Researcher: The target is a protein annotated as phosphoenolpyruvate carboxykinase, possibly just one domain of it, and the binder is a nanobody of 122 residues.

Target sequence: MKKLFSVLTDDLEHCFVCDSSPVAIHHIFYGTSNRKKSETYGFLVPLHPYFHTNSDNAIHRGNKQLDLHLKQLAQSYYEENIGTREEFIKEFGRNYL

Starting nanobody: QVQLVESGGGVVQAGGSLRLSCAASGSSFRILTMAWYRQAPGNVRRLVAAIYTASGRTNYEDSVRGRFTISRDNAENTVSLQMNSLKPEDTAIYYCNVISQPRSSFELDISWGQGTQVTVSS

This is the structural model for those sequences.
């Protein structure tokens, strides 16, 4: 079992948005191929279920502003520490910035 | 919508200090997170520091840890960034960011200030 890590936060036990617990680990780039890439680069954040799965504000239920915000944080990290914007787009499919 | 008013930027010599301030205003919002981001010339906007309003806990980018302090005033919904021991590498436009939950909407509102320039000369 791989140990998950995040490049966006040192705290995987409290919600990235509200600091509450409990949390689930959210993959910023989700879907078939992107989930593994998120794990590889550490594009993960802990989210309280209210924001992850359990309500109308959940990312998977259409909270577009939070989803975009997290993707922009991840892309910014990528461009500062990993590669170019063009490489990001090739790997993740679009520009979020 | 939350409206943000930033202040406190300027030009300072290396080793100096500045204090940035951002006041959030609006009605029917619960503010969850207040943060400062910065964008250096030719680079992307990147997190500097964040504070959670309920717990008071803070998070810092490694390069500023120990030099910068984020704090907030609950009564005024104001977040501040005390920047000490400034380096030329800290030169950037600094942006206030607020994550809030409007009472009339199920979606989070993510608002940005217009930015304030900080220039650190050597």
């Amino acid at each position: 079992m791989k140990k998950l890590f995040s490049v966006l936060t040192d705290d995987l036990e409290h919600c990235f948005v509200c600091d509450s617990s409990p949390v689930a680990i959210h993959h910023i780039f989700y879907g078939t191929s992107n989930r593994k890439k998120s794990e590889t680069y550490g594009f993960l954040v802990p989210l309280h279920p209210y924001f992850h799965t359990n309500s109308d504000n959940a990312i998977h239920r259409g909270n577009k502003q939070l989803d975009l915000h997290l993707k922009q944080l991840a892309q910014s990290y990528y461009e500062e520490n990993i590669g170019t914007r063009e490489e990001f787009i090739k790997e993740f499919g679009r520009n979020y910035l | 919508q939350v409206q943000l008013v930033e202040s406190g930027g300027g030009v300072v010599q290396a080793g100096g200090s500045l204090r940035l301030s951002c006041a959030a205003s609006g009605s029917s919002f619960r503010i969850l997170t207040m943060a400062w981001y910065r964008q250096a010339p030719g680079n992307v906007r990147r997190l500097v520091a964040a504070i959670y309003t309920a717990s008071g806990r803070t998070n810092y980018e490694d390069s500023v840890r120990g030099r910068f302090t984020i704090s907030r005033d609950n009564a005024e919904n104001t977040v501040s960034l005390q920047m000490n021991s400034l380096k030329p590498e800290d030169t950037a436009i600094y942006y206030c960011n607020v994550i809030s939950q409007p009472r009339s909407s199920f979606e989070l509102d993510i608002s940005w200030g217009q930015g304030t320039q900080v220039t650190v000369s050597s």

Where does the nanobody sit?

Modeller: It spans a target loop, from Phe16 to Asp19, and a helical surface that includes Tyr50, Phe51, Gln65 and His69. CDR1 and CDR2 meet the loop, while CDR3 and part of the framework meet the helices. Numbering is sequential along each chain, without an antibody scheme. Every structure and binding effect here is computed rather than measured.

Researcher: Take Tyr52Ala, in the nanobody's CDR2. The tyrosine hydrogen-bonds to the backbone of target Phe16 and lies along the loop from there to Asp19.

Modeller: Predicted binding is greatly reduced from the start, which remains the working design, the one each variant is built on and compared with. The variant has no reliable pose. A methyl group probably cannot replace either the ring's broad contact or its hydrogen bond.

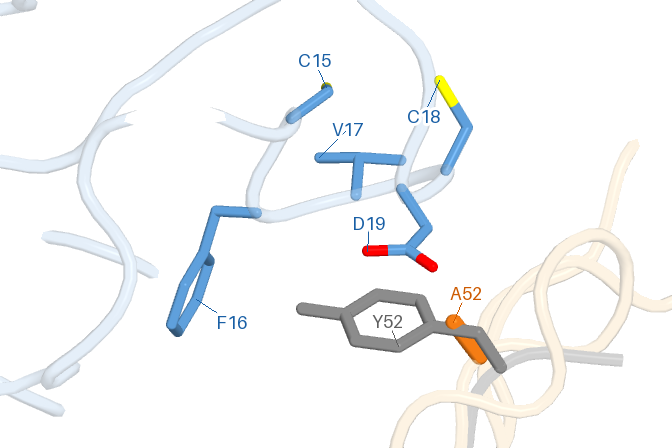
Tyr52Ala laid onto the earlier pose beside target Cys15 to Asp19, with the old side chain gray, the new one orange and target residues blue. These views use one predicted model apiece and draw its polar contacts as dashes; the text goes by what most predictions agree on, which may be fewer bonds.

Researcher: What about Ile99Glu in CDR3? The isoleucine only grazes target Val17 and His69.

Modeller: This is predicted to impair binding, and the nanobody's placement becomes uncertain. Even with so little direct contact, a carboxylate beside a valine may lose water without gaining a good partner.

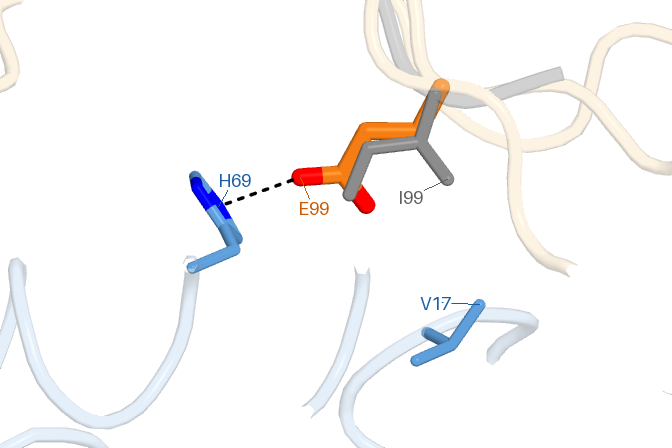
Ile99Glu with target Val17 and His69.

Researcher: Also in CDR3, Gln101 hydrogen-bonds to target Tyr50. What does Gln101Trp do?

Modeller: Predicted binding is essentially unchanged, so the working design keeps glutamine. Tryptophan rests against target Tyr50 and Phe51 without the hydrogen bond. The aromatic contact seems to repay roughly what is lost.

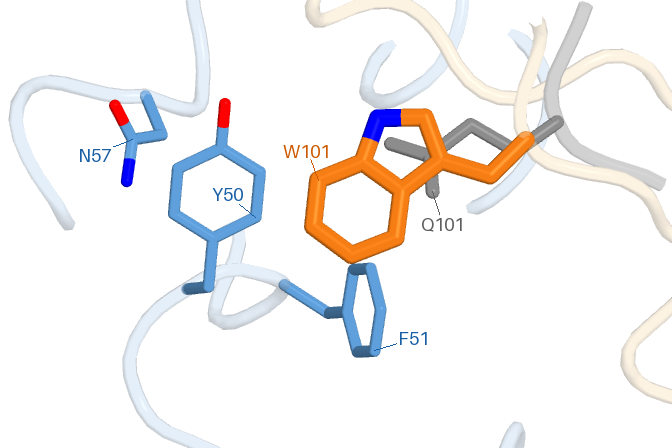
Gln101Trp with target Tyr50, Phe51 and Asn57.

Researcher: Ile110, further along CDR3, sits against target Gln65 and His69, and its backbone hydrogen-bonds to Gln65. How does Ile110Ser fare?

Modeller: It is expected to reduce affinity sharply. No dependable pose emerges. Serine has the same backbone groups, so the likely loss is the nonpolar side chain that fits against the helix and helps position them.

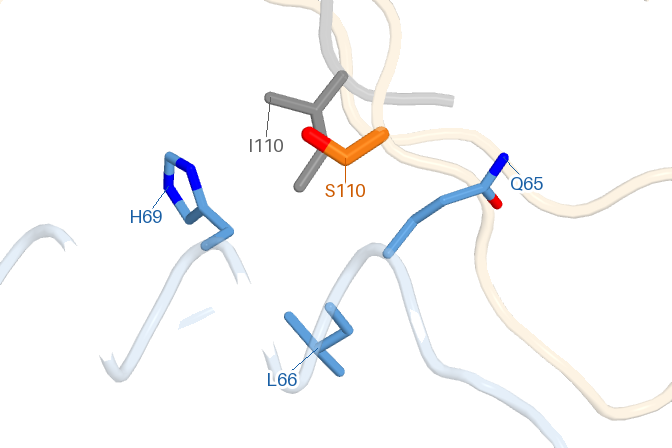
Ile110Ser with target Gln65, Leu66 and His69.

Researcher: In CDR2, Ser55 touches target Asp19 and hydrogen-bonds to it. What happens with Ser55Asp?

Modeller: The mutation is predicted to be deleterious, and the complex cannot be modelled with confidence. It exchanges a hydrogen-bond donor for a negative charge next to another carboxylate, which would be expected to repel it.

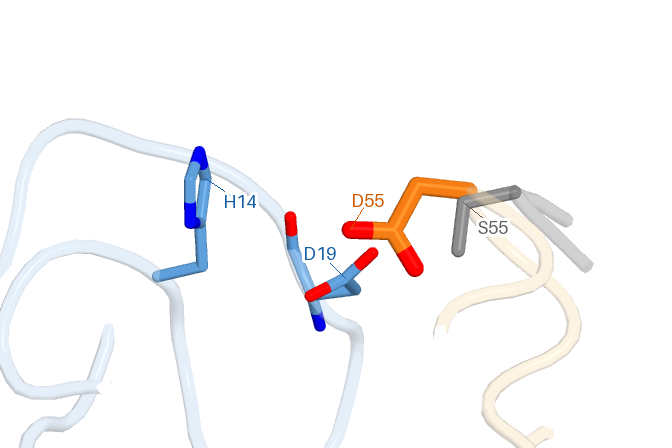
Ser55Asp laid onto the earlier pose, with target His14 and Asp19.

Researcher: And Asn59Tyr, in the same CDR? The asparagine makes only glancing contact with target Thr9.

Modeller: Predicted binding is reduced, with no trustworthy pose. The ring might crowd this edge of the interface, but such a faint original contact does not explain the result.

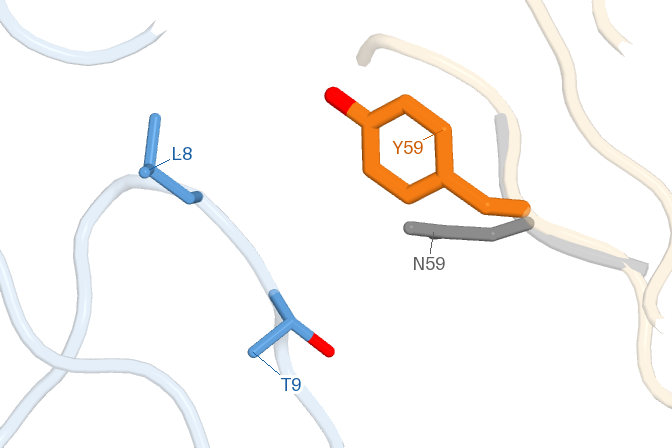
Asn59Tyr laid onto the earlier pose, with target Leu8 and Thr9.

Researcher: Consider Tyr52Gly, at the tyrosine that covers target Phe16 to Asp19 and bonds to the loop's backbone.

Modeller: It is predicted to impair binding severely. As with alanine, the nanobody finds no settled position. Both mutations remove the ring and hydroxyl together, so the side chain appears important, though they cannot tell us which part matters more.

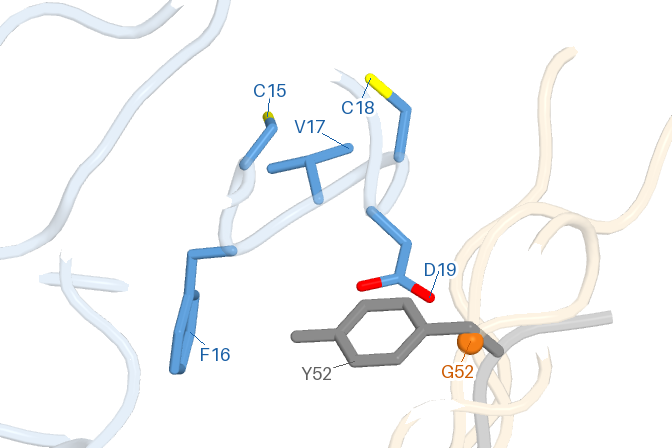
Tyr52Gly with the target loop from Cys15 to Asp19.

Researcher: What does Ile110Phe do where the isoleucine meets target Gln65 and His69?

Modeller: Predicted binding is much reduced, and the pose is unreliable. Being hydrophobic is apparently not enough here. A large, flat ring may not fit the space against the helix.

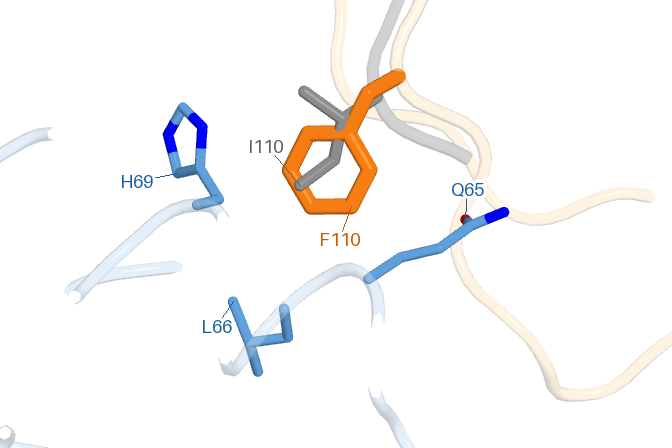
Ile110Phe with target Gln65, Leu66 and His69.

Researcher: How about Ser55Gly, at the serine that hydrogen-bonds to target Asp19?

Modeller: A large drop in affinity is expected, and no convincing pose is found. Glycine adds neither charge nor bulk, which suggests that the hydroxyl itself is valuable. Extra flexibility in CDR2 could also contribute.

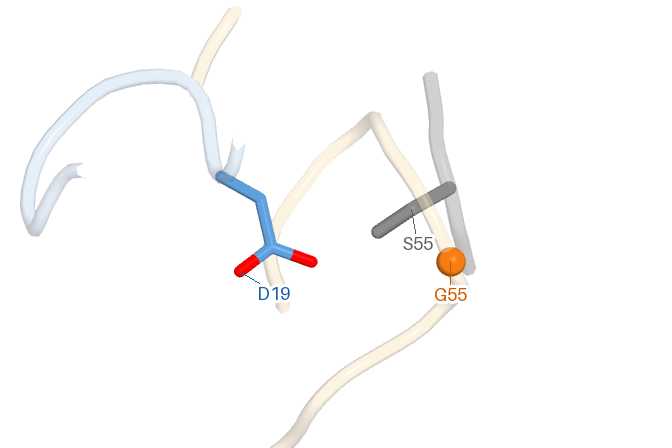
Ser55Gly with target Asp19.

Researcher: In CDR1, Thr33 hydrogen-bonds to the backbone of target Val17. What is the prediction for Thr33Ser?

Modeller: It is predicted to be deleterious, leaving the binding mode in doubt. Serine retains a hydroxyl, so the missing methyl is the likely cause. It may hold the side chain in a useful orientation or add nonpolar contact with the valine.

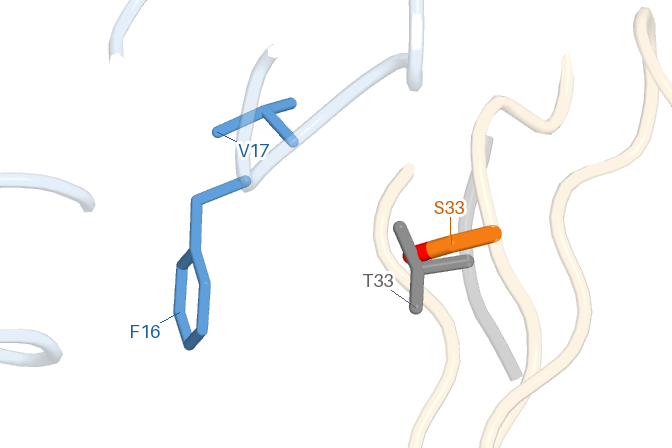
Thr33Ser with target Phe16 and Val17.

Researcher: Its neighbour Leu32 leans on target Val17. What about Leu32Phe?

Modeller: This is expected to enhance affinity, and the variant becomes the working design. Phenylalanine keeps the contact with target Val17 and also reaches Cys18 and Phe51. The ring seems to fill out a hydrophobic patch between loop and helix that leucine only partly covers.

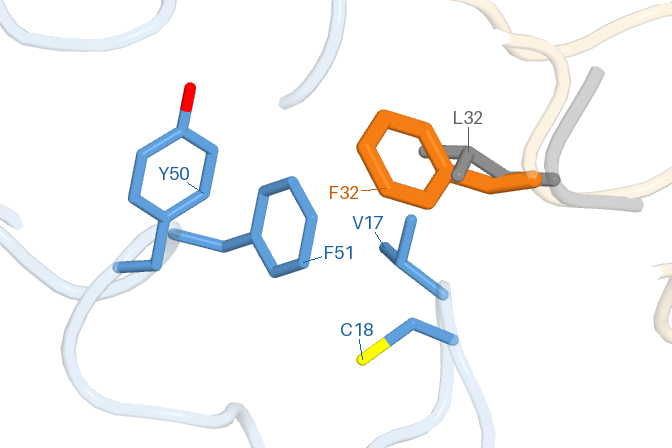
Leu32Phe with target Val17, Cys18, Tyr50 and Phe51.

Researcher: Arg57 in CDR2 forms salt bridges with target Asp11 and Asp19, and lies against the latter. How does Arg57Tyr compare?

Modeller: Against the Phe32 working design, predicted binding is strongly reduced. The variant cannot be placed reliably. Tyrosine can donate a hydrogen bond, but it lacks the positive charge that this acidic area probably needs.

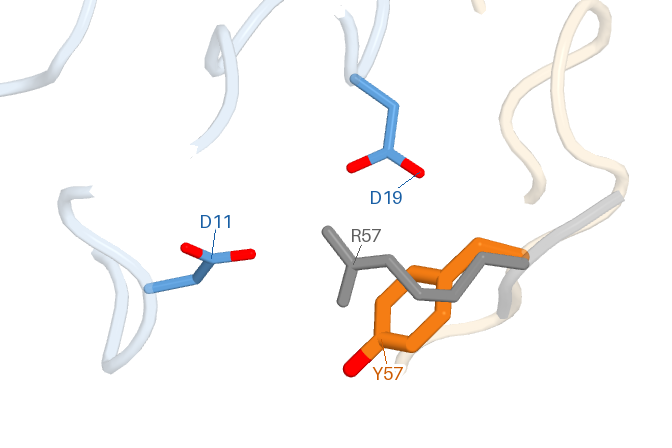
Arg57Tyr laid onto the earlier pose, with target Asp11 and Asp19.

Researcher: The nanobody's Phe32 now touches target Val17, Cys18 and Phe51. What does Phe32Met give?

Modeller: It is predicted to impair binding, so phenylalanine stays. Methionine still reaches target Val17 and Phe51 but loses Cys18. Like leucine, it is nonpolar but presumably covers the patch less fully than an aromatic ring.

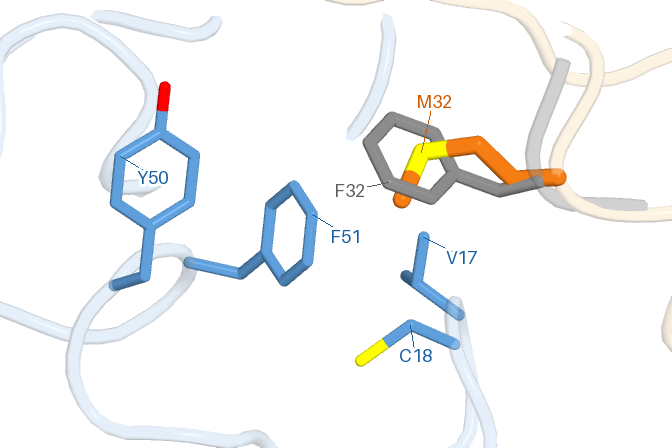
Phe32Met with target Val17, Cys18, Tyr50 and Phe51.

Researcher: Take Asp109His in CDR3, where the aspartate just brushes target Gln65.

Modeller: Predicted binding is improved, and His109 joins Phe32 in the working design. The histidine itself hardly meets Gln65 either. The new contacts are next door: nanobody Glu107 settles against target Gly62, and nanobody Leu108 gains a backbone hydrogen bond to target Asn63. The benefit may be indirect, with the changed shape or charge letting CDR3 sit better.

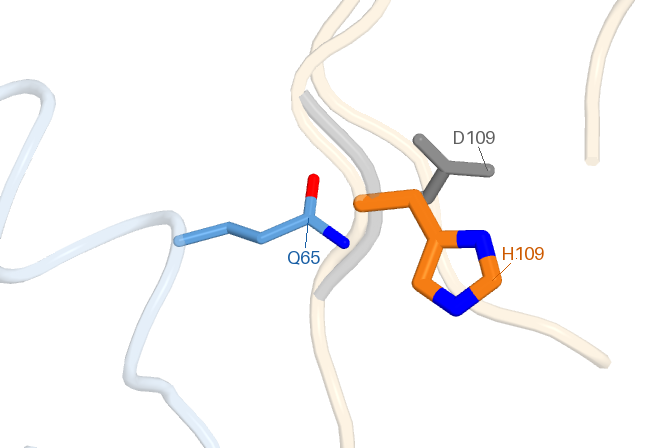
Asp109His with target Gln65.

Researcher: What about Ile110Asn, at the isoleucine against target Gln65 and His69?

Modeller: It is expected to reduce affinity greatly, and no credible pose results. Asparagine is fairly close to isoleucine in size but polar. Together with serine, it suggests that this spot needs a nonpolar surface.

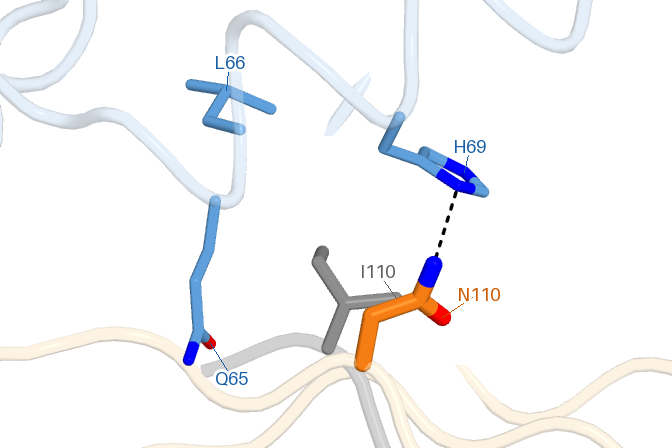
Ile110Asn with target Gln65, Leu66 and His69.

Researcher: In the working design, Gln101 both hydrogen-bonds to target Tyr50 and rests against it. How does Gln101Leu do?

Modeller: The mutation is predicted to be deleterious. Leucine only skims target Tyr50 and Asn57, and the backbone hydrogen bond from nanobody Leu108 to target Asn63 disappears. Tryptophan, in the starting design, offers aromatic contact in exchange for glutamine's hydrogen bond, whereas leucine seems to offer little.

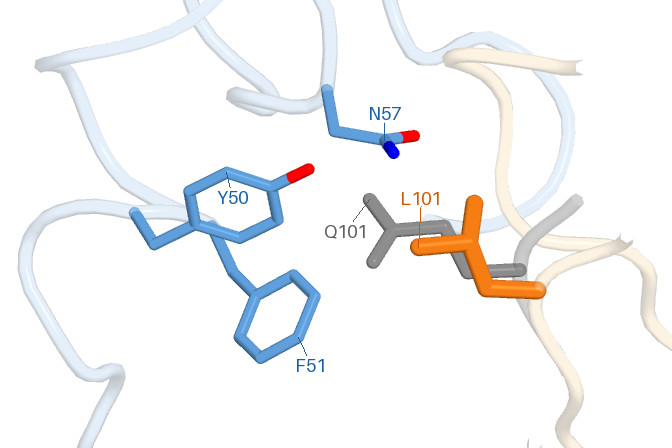
Gln101Leu with target Tyr50, Phe51 and Asn57.

Researcher: And Ser55Phe, replacing the serine that touches and hydrogen-bonds to target Asp19?

Modeller: Predicted binding falls steeply. The nanobody adopts a different pose, with the phenylalanine in faint contact with target Arg85. A bulky ring probably cannot be accommodated beside Asp19, and like aspartate and glycine it lacks serine's hydroxyl.

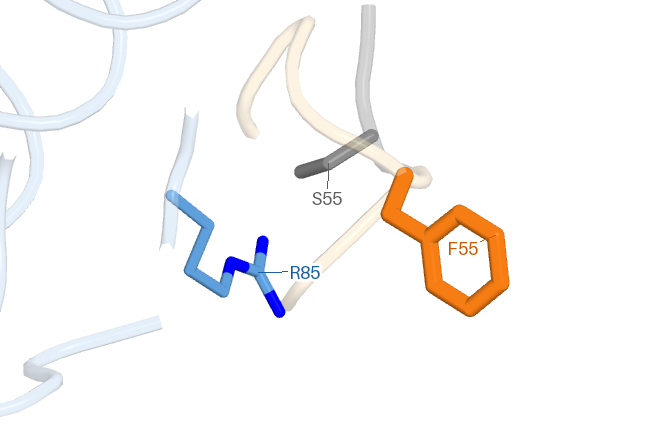
Ser55Phe with target Arg85, the old binder laid onto the new pose.

Researcher: What does Ile110Val do? The isoleucine contacts target Gln65 and His69, with its backbone bonded to Gln65.

Modeller: It is predicted to be beneficial, and valine enters the working design. All those interactions persist, and framework Val44 gains contact with target Glu80. Valine keeps the branched, nonpolar shape that serine, asparagine and phenylalanine lack. Being a little smaller than isoleucine, it may let the nanobody seat more closely, although the local contacts alone do not explain the gain.

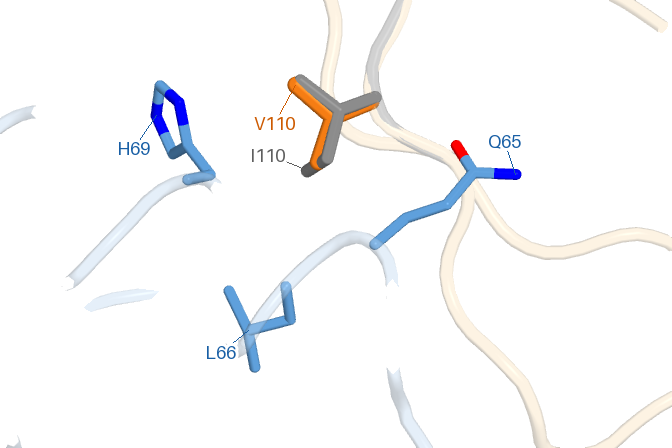
Ile110Val with target Gln65, Leu66 and His69.

Researcher: Which design comes out best overall?

Modeller: The one combining Leu32Phe, Asp109His and Ile110Val. Its predicted binding is far better than that of the start, and its interface is modelled with confidence.

Final nanobody: QVQLVESGGGVVQAGGSLRLSCAASGSSFRIFTMAWYRQAPGNVRRLVAAIYTASGRTNYEDSVRGRFTISRDNAENTVSLQMNSLKPEDTAIYYCNVISQPRSSFELHVSWGQGTQVTVSS

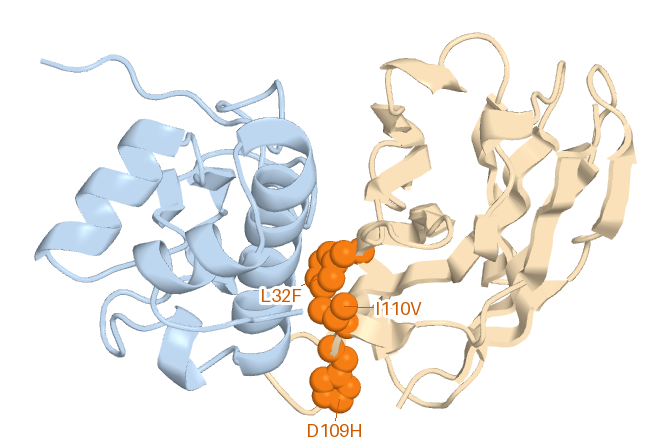
The whole final complex, with the target pale blue, the nanobody pale orange and the side chains that differ from the start as orange spheres.

Researcher: So what does this target want from a binder?

Modeller: At the target's loop, the predictions favor an aromatic ring at nanobody position 32, bridging Val17, Cys18 and Phe51, and threonine at 33 against Val17. They favor Tyr52 along the loop, with the small hydroxyl of Ser55 and the positive charge of Arg57 meeting target Asp19.

On the helical side, they favor a compact, branched, nonpolar residue at 110 against target Gln65 and His69, with valine ahead of isoleucine. Histidine is preferred to aspartate at 109, and glutamine or tryptophan at 101, near target Tyr50. Nanobody Phe106, Glu107 and Leu108 also contact the target in the final model, as do framework Tyr37, Val44, Arg46 and Trp112, but no variant tests them.

The predictions argue against removing the ring at 52, the methyl at 33 or the charge at 57, and against acids at 55 or 99. They also disfavor glycine at 55, leucine at 101, polar side chains at 110, and bulky rings at 55, 59 or 110.